# Substitutions in an antibody Fv against a Pyramidobacter DUF2023 protein

Target, a DUF2023 domain-containing protein from Pyramidobacter: MEVFRHHIYEFKKGLRNLILHTAPLGDVPEIERTLQAQGIAYRLAYLKNGHVNVFFGSSDCIRVLEIIGKNNLCDFTKEEDFILGIMLGYGRLEECRRFISLSPRGAAESCAAD

Starting Fv: VH: QVQLQESGPGLVKPSETLSLTCTVSGFSVSDYNLHWVRQAPGKGLEWLGVIVYAVITRYNTPFTSRLTISVDTSKNQFSLKLSSVTAADTAVYYCARQDYQSLAHWGQGTLVTVSS VL: EIVLTQSPDFQSVTPKEKVTITCRASQSVSRYLHWYQQKPDQSPKLLIKHAFSLLSGIPSRFSGSGSGTDFTLTINSLEAEDAATYYCQQFNNYPYTFGQGTKLEIK

Folding the sequences together gives this model.
């Protein structure tokens, strides 16, 4: 929860437009209450290991994820994965190199659907 | 106060187009994913489709050639048109608003009967 | 398309008994499974989202469990007002789909 509150601080300072916060399932009720109370858009992506990826931030970034309409990151096309990386604020050149090489994302951003 | 209300004709002739409107209040149709769901008499719920933030539509597979979901932001309404109807399209039709990743708000439903 | 199969289709139950309704998905839906209650002549009402999360205002006698393909809705001490038809819905992949429903009646 301390890391989660720091992520909210970063978002509110305008340092990041979309945040990926990985949390145990037990934290979800408090995370949802906090984001809802502050009017922050979010989307949950459940993982097999009893964890969840919480995407939160700009409503436009969450709208892009909703338009893609896939809960399992394994099902993202390379174009959709590139869009996600850019929204998360990853290095633009690194994301271009990944796209050209067709490299998959690291484990923390992998498709670990339950 | 989030409210959704379906409206349209209760009787439609076979081969014609079924047309329904959902009038909403308490929110803008352009800010949410908005769904249509139907229920044939004595049967279960069937998802028809969604319009995502007034941008893109997705339809259930059997309806891709007959179903149109559209938005009128000036009237704060979204609509369903189902062409070439048969008696199998007789159902209660519901509009619903998506909250995050679930359907939390529903209209009261309107019965449409397809009959000669 | 992900097919959801509920069991049983119908159950007549005595008040205060524990009721268990199951929903089986034809492929994994992760935790994106919701439970709805529908009373006669009413719209569906969302009870549980994401397999286990109880909506505000829903009595604590309702609970949900499961992940992947096998899900359960439990009513621990049935009340007369719980007589309704219950639907599961997957919200993992388009097209979204509902189970066929489970009708509960009071003996």
């Amino acid at each position: 929860m301390e890391v989660f509150r720091h992520h909210i601080y970063e978002f509110k300072k305008g340092l990041r437009n979309l945040i990926l916060h990985t949390a145990p399932l037990g934290d979800v009720p408090e995370i949802e209450r906090t984001l809802q109370a502050q009017g922050i858009a979010y989307r949950l992506a459940y993982l097999k290991n009893g964890h969840v990826n919480v995407f939160f931030g700009s409503s436009d970034c969450i709208r892009v994820l909703e338009i893609i309409g896939k809960n399992n990151l394994c099902d993202f096309t390379k174009e959709e994965d590139f869009i996600l990386g850019i929204m998360l604020g990853y290095g633009r050149l690194e994301e271009c190199r990944r796209f050209i090489s067709l490299s998959p994302r690291g484990a923390a951003e992998s498709c670990a659907a339950d | 106060q989030v409210q959704l209300q379906e409206s349209g004709p209760g009787l439609v002739k076979p081969s014609e187009t079924l047309s329904l409107t959902c009038t909403v209040s308490g929110f803008s149709v352009s800010d949410y994913n908005l769904h249509w769901v139907r229920q044939a008499p004595g049967k279960g719920l069937e998802w028809l489709g969604v319009i995502v933030y007034a941008v893109i539509t997705r339809y259930n597979t059997p309806f891709t050639s007959r179903l149109t979901i559209s938005v009128d932001t000036s009237k704060n309404q979204f609509s369903l048109k189902l062409s070439s109807v048969t008696a199998a399209d007789t159902a209660v039709y519901y509009c619903a608003r998506q909250d995050y990743q679930s359907l939390a708000h529903w209209g009261q439903g309107t019965l449409v009967t397809v009959s000669s | 398309e992900i097919v959801l199969t509920q069991s049983p289709d119908f159950q007549s139950v005595t008040p205060k008994e524990k009721v268990t309704i199951t929903c089986r998905a034809s492929q994994s839906v992760s935790r994106y499974l919701h439970w709805y209650q529908q009373k006669p002549d009413q719209s569906p009402k969302l009870l549980i989202k994401h397999a286990f999360s109880l909506l505000s205002g829903i009595p604590s006698r309702f609970s949900g469990s499961g992940s992947g393909t096998d899900f359960t809705l439990t009513i621990n001490s049935l009340e007369a007002e719980d007589a309704a038809t219950y639907y599961c819905q997957q919200f993992n992949n388009y097209p979204y789909t509902f189970g066929q429903g489970t009708k509960l009646e009071i003996k």

Numbering is sequential along each chain. All structures and binding effects here come from computer modelling, and none has been measured.

The heavy chain's first two CDR loops meet a target helix carrying R63, E66 and I67. CDR-H3 and the light chain cover the target strand from Y42 to Y46, and the light chain also reaches target L25, E32, N71 and D114.

## Heavy-chain N33Q

Heavy-chain N33, in CDR-H1, hydrogen-bonds to target E66. Glutamine is predicted to be helpful, and this variant becomes the running best. Q33 bonds to the same partner, so its extra methylene may simply let the amide meet the carboxylate at a better distance or angle.

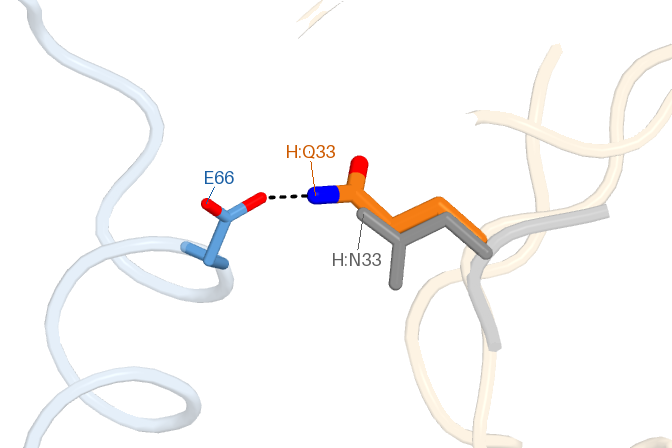
Heavy-chain N33Q beside target E66, with the old side chain gray, the new one orange and the target blue. The close-ups each come from a single predicted structure, whose polar contacts are dashed; the text follows the consensus of the predictions, so the two can differ.

## Light-chain S30H

In CDR-L1, light-chain S30 only grazes target Y46 and D114. The substitution is predicted to be harmful and is dropped. Histidine lies against target K48 and D114 and hydrogen-bonds to the latter, while light-chain R31 and S67 lose their bonds to that aspartate. The new contacts probably displace more than they add.

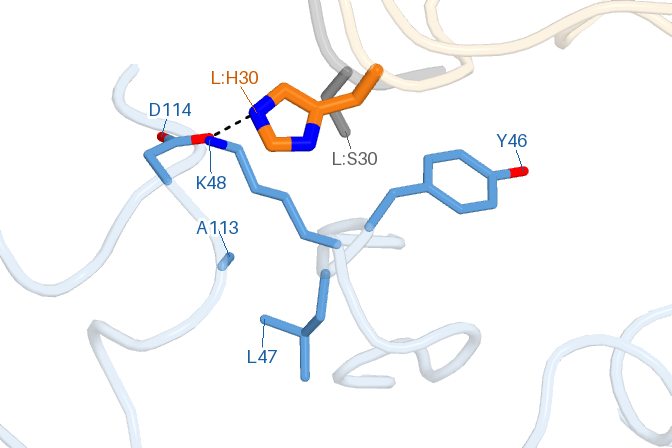
Light-chain S30H with target Y46, L47, K48, A113 and D114.

## Light-chain H50M

Light-chain H50, in CDR-L2, rests against target Y46 and hydrogen-bonds to it. Methionine is predicted to be harmful, so histidine stays. The packing survives without the hydrogen bond, and two other links disappear: light-chain R31 to target D114, and light-chain F91 to target N71. A polar ring seems to suit this tyrosine better than a flexible, greasy chain.

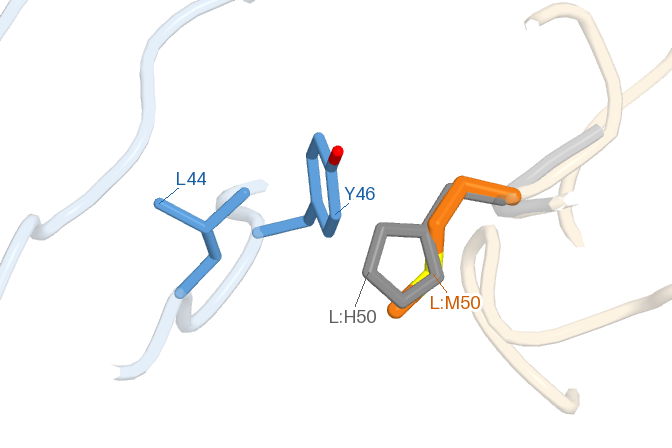
Light-chain H50M with target L44 and Y46.

## Heavy-chain I56R

Heavy-chain I56, in CDR-H2, has only glancing contact with target I67. Arginine here is predicted to be very harmful and is discarded. It touches I67 just as lightly, yet the light chain loses contacts with target G69, N71 and D114. The local contacts do not explain so large an effect.

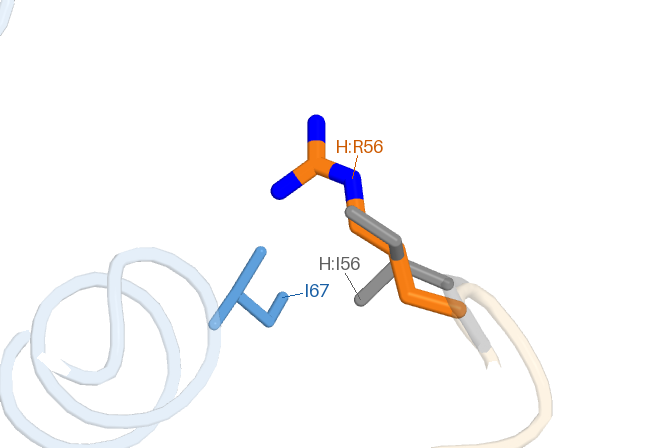
Heavy-chain I56R near target I67.

## Heavy-chain A104V + light-chain F91M

Heavy-chain A104, in CDR-H3, makes no consistent target contact, while the backbone of light-chain F91, in CDR-L3, hydrogen-bonds to target N71. Together the substitutions are predicted to be helpful, and both join the running best.

V104 still has no lasting contact, M91 only brushes N71, and light-chain Y94 comes away from target G69, none of which accounts for a gain. Better packing within the Fv is possible, but neither substitution can be credited alone.

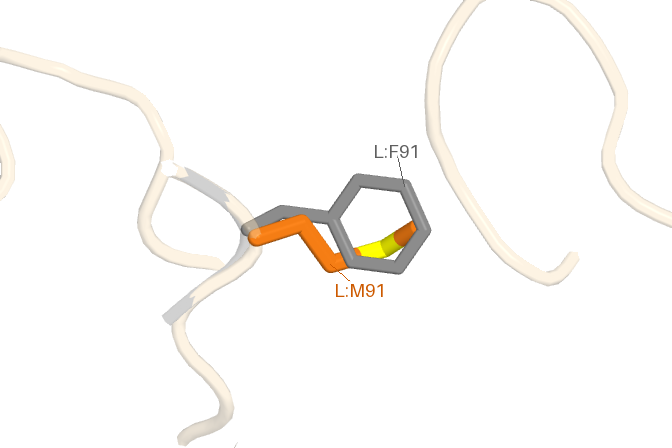
Light-chain F91M, with no target residue near enough to draw.

## Heavy-chain Q33N

This variant restores asparagine where heavy-chain Q33 hydrogen-bonds to target E66. The reversal is predicted to be harmful, and Q33 is retained. N33 still makes the bond, but glutamine has now come out ahead in two backgrounds, which supports the idea that reach matters.

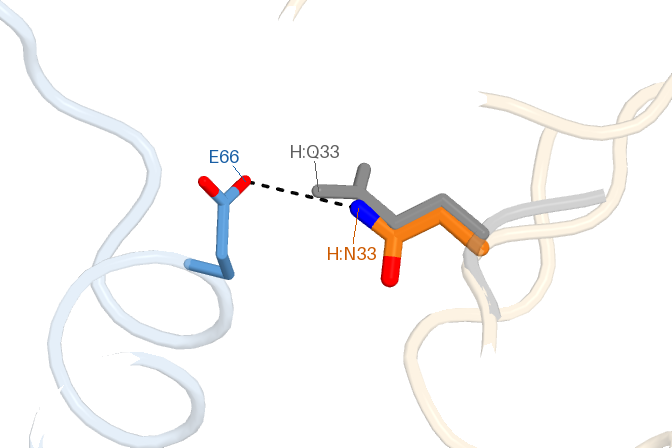
Heavy-chain Q33N beside target E66.

## Heavy-chain I56L + light-chain S30T

Heavy-chain I56 skims target I67, and light-chain S30 skims target Y46. The pair is predicted to be strongly harmful and is not kept. L56 packs more fully against I67, T30 remains peripheral, and heavy-chain Q101 gains a hydrogen bond to target N71. These additions leave the loss unexplained, and either substitution could be responsible.

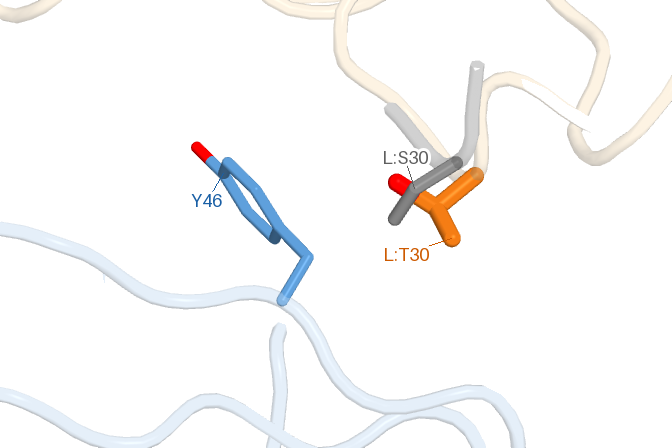
Light-chain S30T near target Y46.

## Heavy-chain Q33R + Q101E

Heavy-chain Q33 bonds to target E66. Heavy-chain Q101, in CDR-H3, lies against target R43 and L44 and hydrogen-bonds to the L44 backbone. Charging both positions is predicted to be very harmful, so the running best stands.

R33 forms a salt bridge with E66 but sits close to the positive target R43. E101 scarcely touches the strand, plausibly because a carboxylate cannot donate a hydrogen bond as an amide can. Repulsion, the lost bond or both could be the cause.

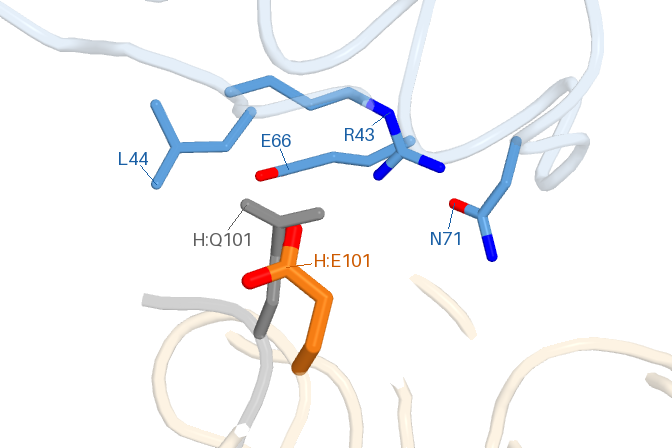
Heavy-chain Q101E with target R43, L44, E66 and N71.

## Light-chain S53T

Light-chain S53, in CDR-L2, is just within reach of target E32. Threonine is predicted to be harmless, though no better, and serine stays. The contact remains marginal, so the added methyl group probably has little to act on.

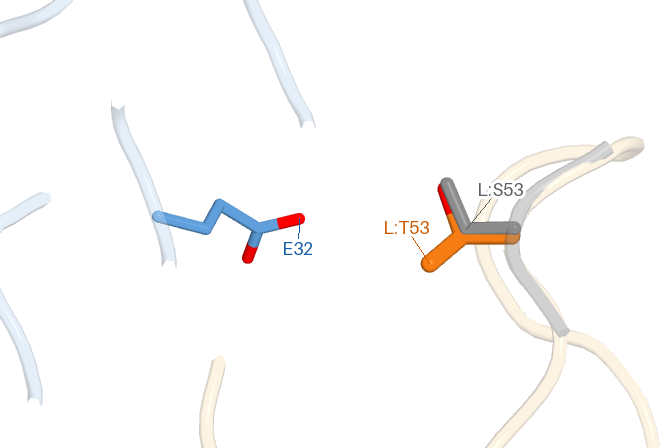
Light-chain S53T near target E32.

## Heavy-chain Q101V

Here the only change is to heavy-chain Q101, which contacts target R43 and L44. Valine is predicted to be severely harmful and is rejected. The modelled complex is too uncertain for new contacts to be read. Like glutamate, valine has no side-chain hydrogen-bond donor, which suggests that the bond to the L44 backbone helps anchor the Fv.

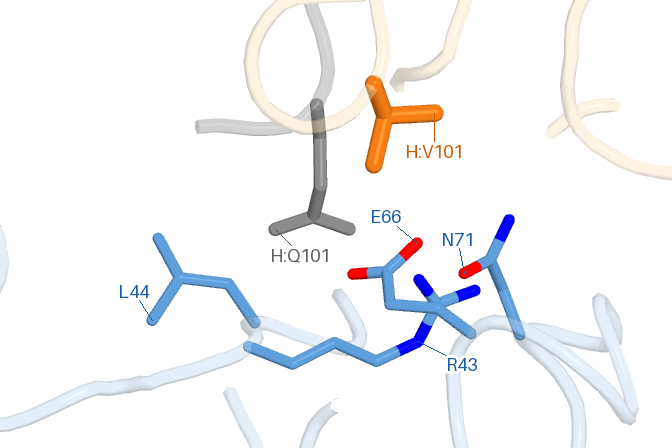
Heavy-chain Q101V with target R43, L44, E66 and N71.

## Light-chain R31Y

In the running best, light-chain R31 of CDR-L1 leans on target L25 and Y46, without its original salt bridge to target D114. The switch to tyrosine is predicted to be helpful and is carried forward. Y31 touches the same two residues, and an aromatic ring probably fits this largely hydrophobic patch better than a flexible, charged side chain.

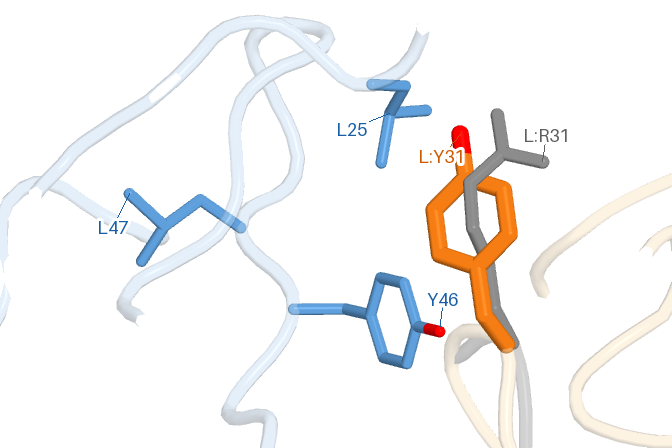
Light-chain R31Y with target L25, Y46 and L47.

## Heavy-chain Q33K + light-chain Y32W

Heavy-chain Q33 pairs with target E66. Light-chain Y32, in CDR-L1, hydrogen-bonds to the backbone of target L44 and Y46 and sits against Y46 and N71. This combination is predicted to be very harmful, and neither change is kept.

K33 makes a salt bridge with E66 but, like arginine, approaches target R43. W32 still packs but lacks the hydroxyl and loses both backbone bonds. Elsewhere, new bonds form to target N71, while heavy-chain contacts with target I67 and L44 are lost. Both substitutions offer plausible causes, and their effects cannot be separated.

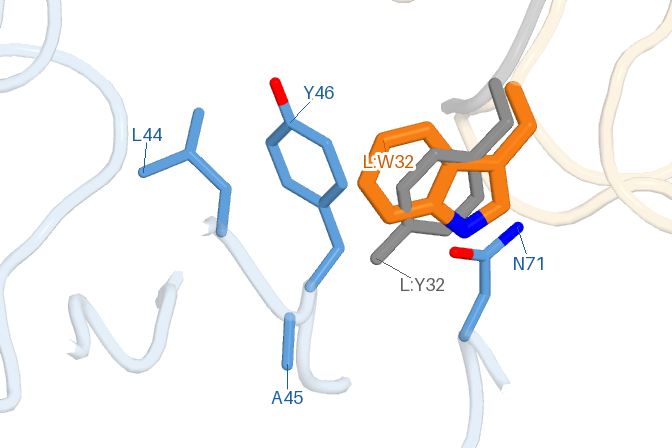
Light-chain Y32W with target L44, A45, Y46 and N71.

## Heavy-chain Y53T + light-chain F52L

Heavy-chain Y53, in CDR-H2, covers target R63, E66 and I67, and light-chain F52, in CDR-L2, meets target V28 and Y46. Removing both rings is predicted to be harmless but brings no gain, so the running best is unchanged.

T53 keeps only R63, and L52 has no stable contact. Heavy-chain Q33 trades its hydrogen bond to E66 for packing, while heavy-chain V52 and I56 add contacts on the helix, which may compensate.

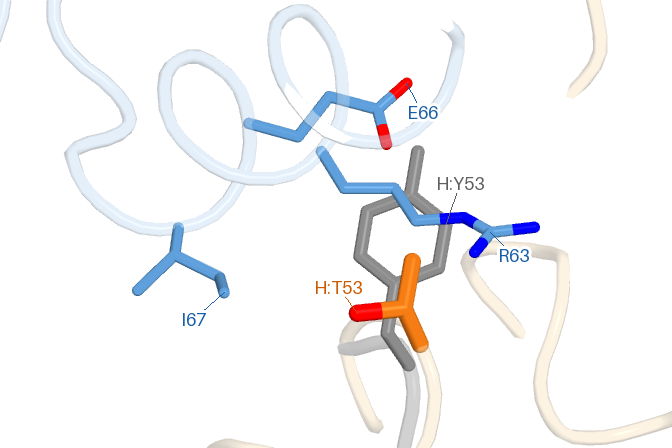
Heavy-chain Y53T with target R63, E66 and I67.

## Heavy-chain V52L

Heavy-chain V52, in CDR-H2, sits against target I67. Leucine is predicted to be neutral, and valine remains. L52 only brushes target E66 and I67, and heavy-chain V55 also loses its packing on I67. This patch appears to tolerate a looser fit.

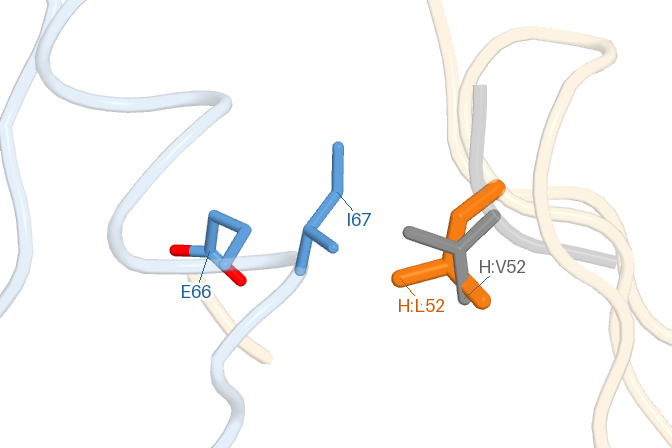
Heavy-chain V52L with target E66 and I67.

## Light-chain Y31F

Light-chain Y31 rests on target L25 and Y46. Deleting its hydroxyl is predicted to be harmless, with no advantage, so tyrosine is kept. F31 makes the same contacts, suggesting that the ring does the work.

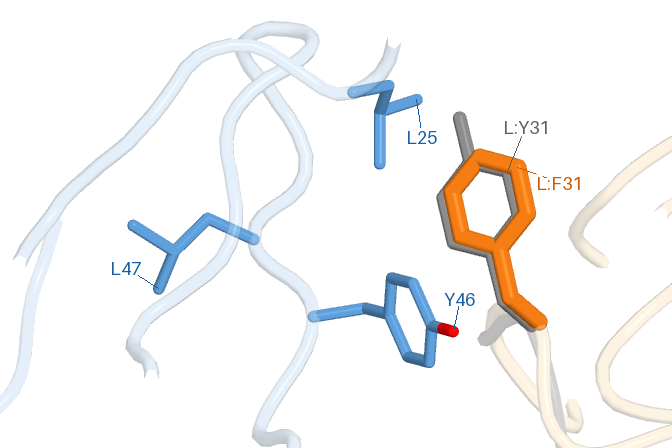
Light-chain Y31F with target L25, Y46 and L47.

## The final design and what the target wants

The overall best carries heavy-chain N33Q + A104V and light-chain R31Y + F91M. It is predicted to bind far better than the starting Fv, with a confidently modelled interface.

Final Fv: VH: QVQLQESGPGLVKPSETLSLTCTVSGFSVSDYQLHWVRQAPGKGLEWLGVIVYAVITRYNTPFTSRLTISVDTSKNQFSLKLSSVTAADTAVYYCARQDYQSLVHWGQGTLVTVSS VL: EIVLTQSPDFQSVTPKEKVTITCRASQSVSYYLHWYQQKPDQSPKLLIKHAFSLLSGIPSRFSGSGSGTDFTLTINSLEAEDAATYYCQQMNNYPYTFGQGTKLEIK

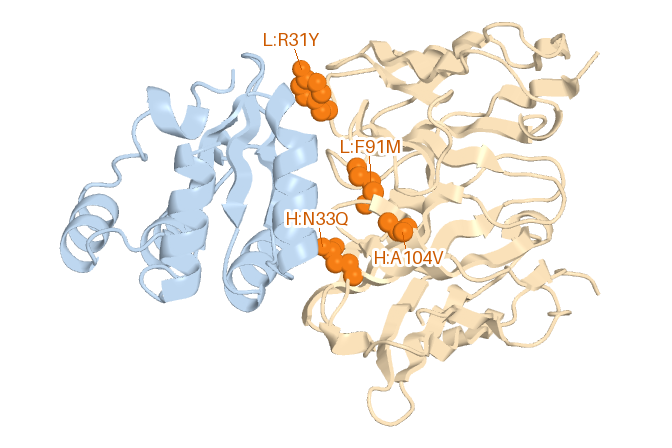
The final complex, with the target pale blue, the Fv pale orange and the substituted side chains as orange spheres.

Along the target strand, the predictions favor side chains that both pack and hydrogen-bond: heavy-chain Q101 at the target L44 backbone and light-chain H50 at target Y46. Light-chain Y32 probably belongs with them, though it changes only in a pair. They also favor an aromatic ring at light-chain 31, over target L25 and Y46, and glutamine at heavy-chain 33, facing target E66. Heavy-chain V104 and light-chain M91 are favored together, for unclear reasons.

The salt bridges from heavy-chain D31 to target R63 and from light-chain K49 to target E32 persist but are untested. Positions 52 and 53 of both chains accept the substitutions tried.

The predictions argue against removing the strand's hydrogen-bond partners, and against arginine at heavy-chain 56 or histidine at light-chain 30, even though the original residues there hardly touch the target. With less certainty, they also disfavor a positive charge at heavy-chain 33, where reaching target E66 means approaching target R43.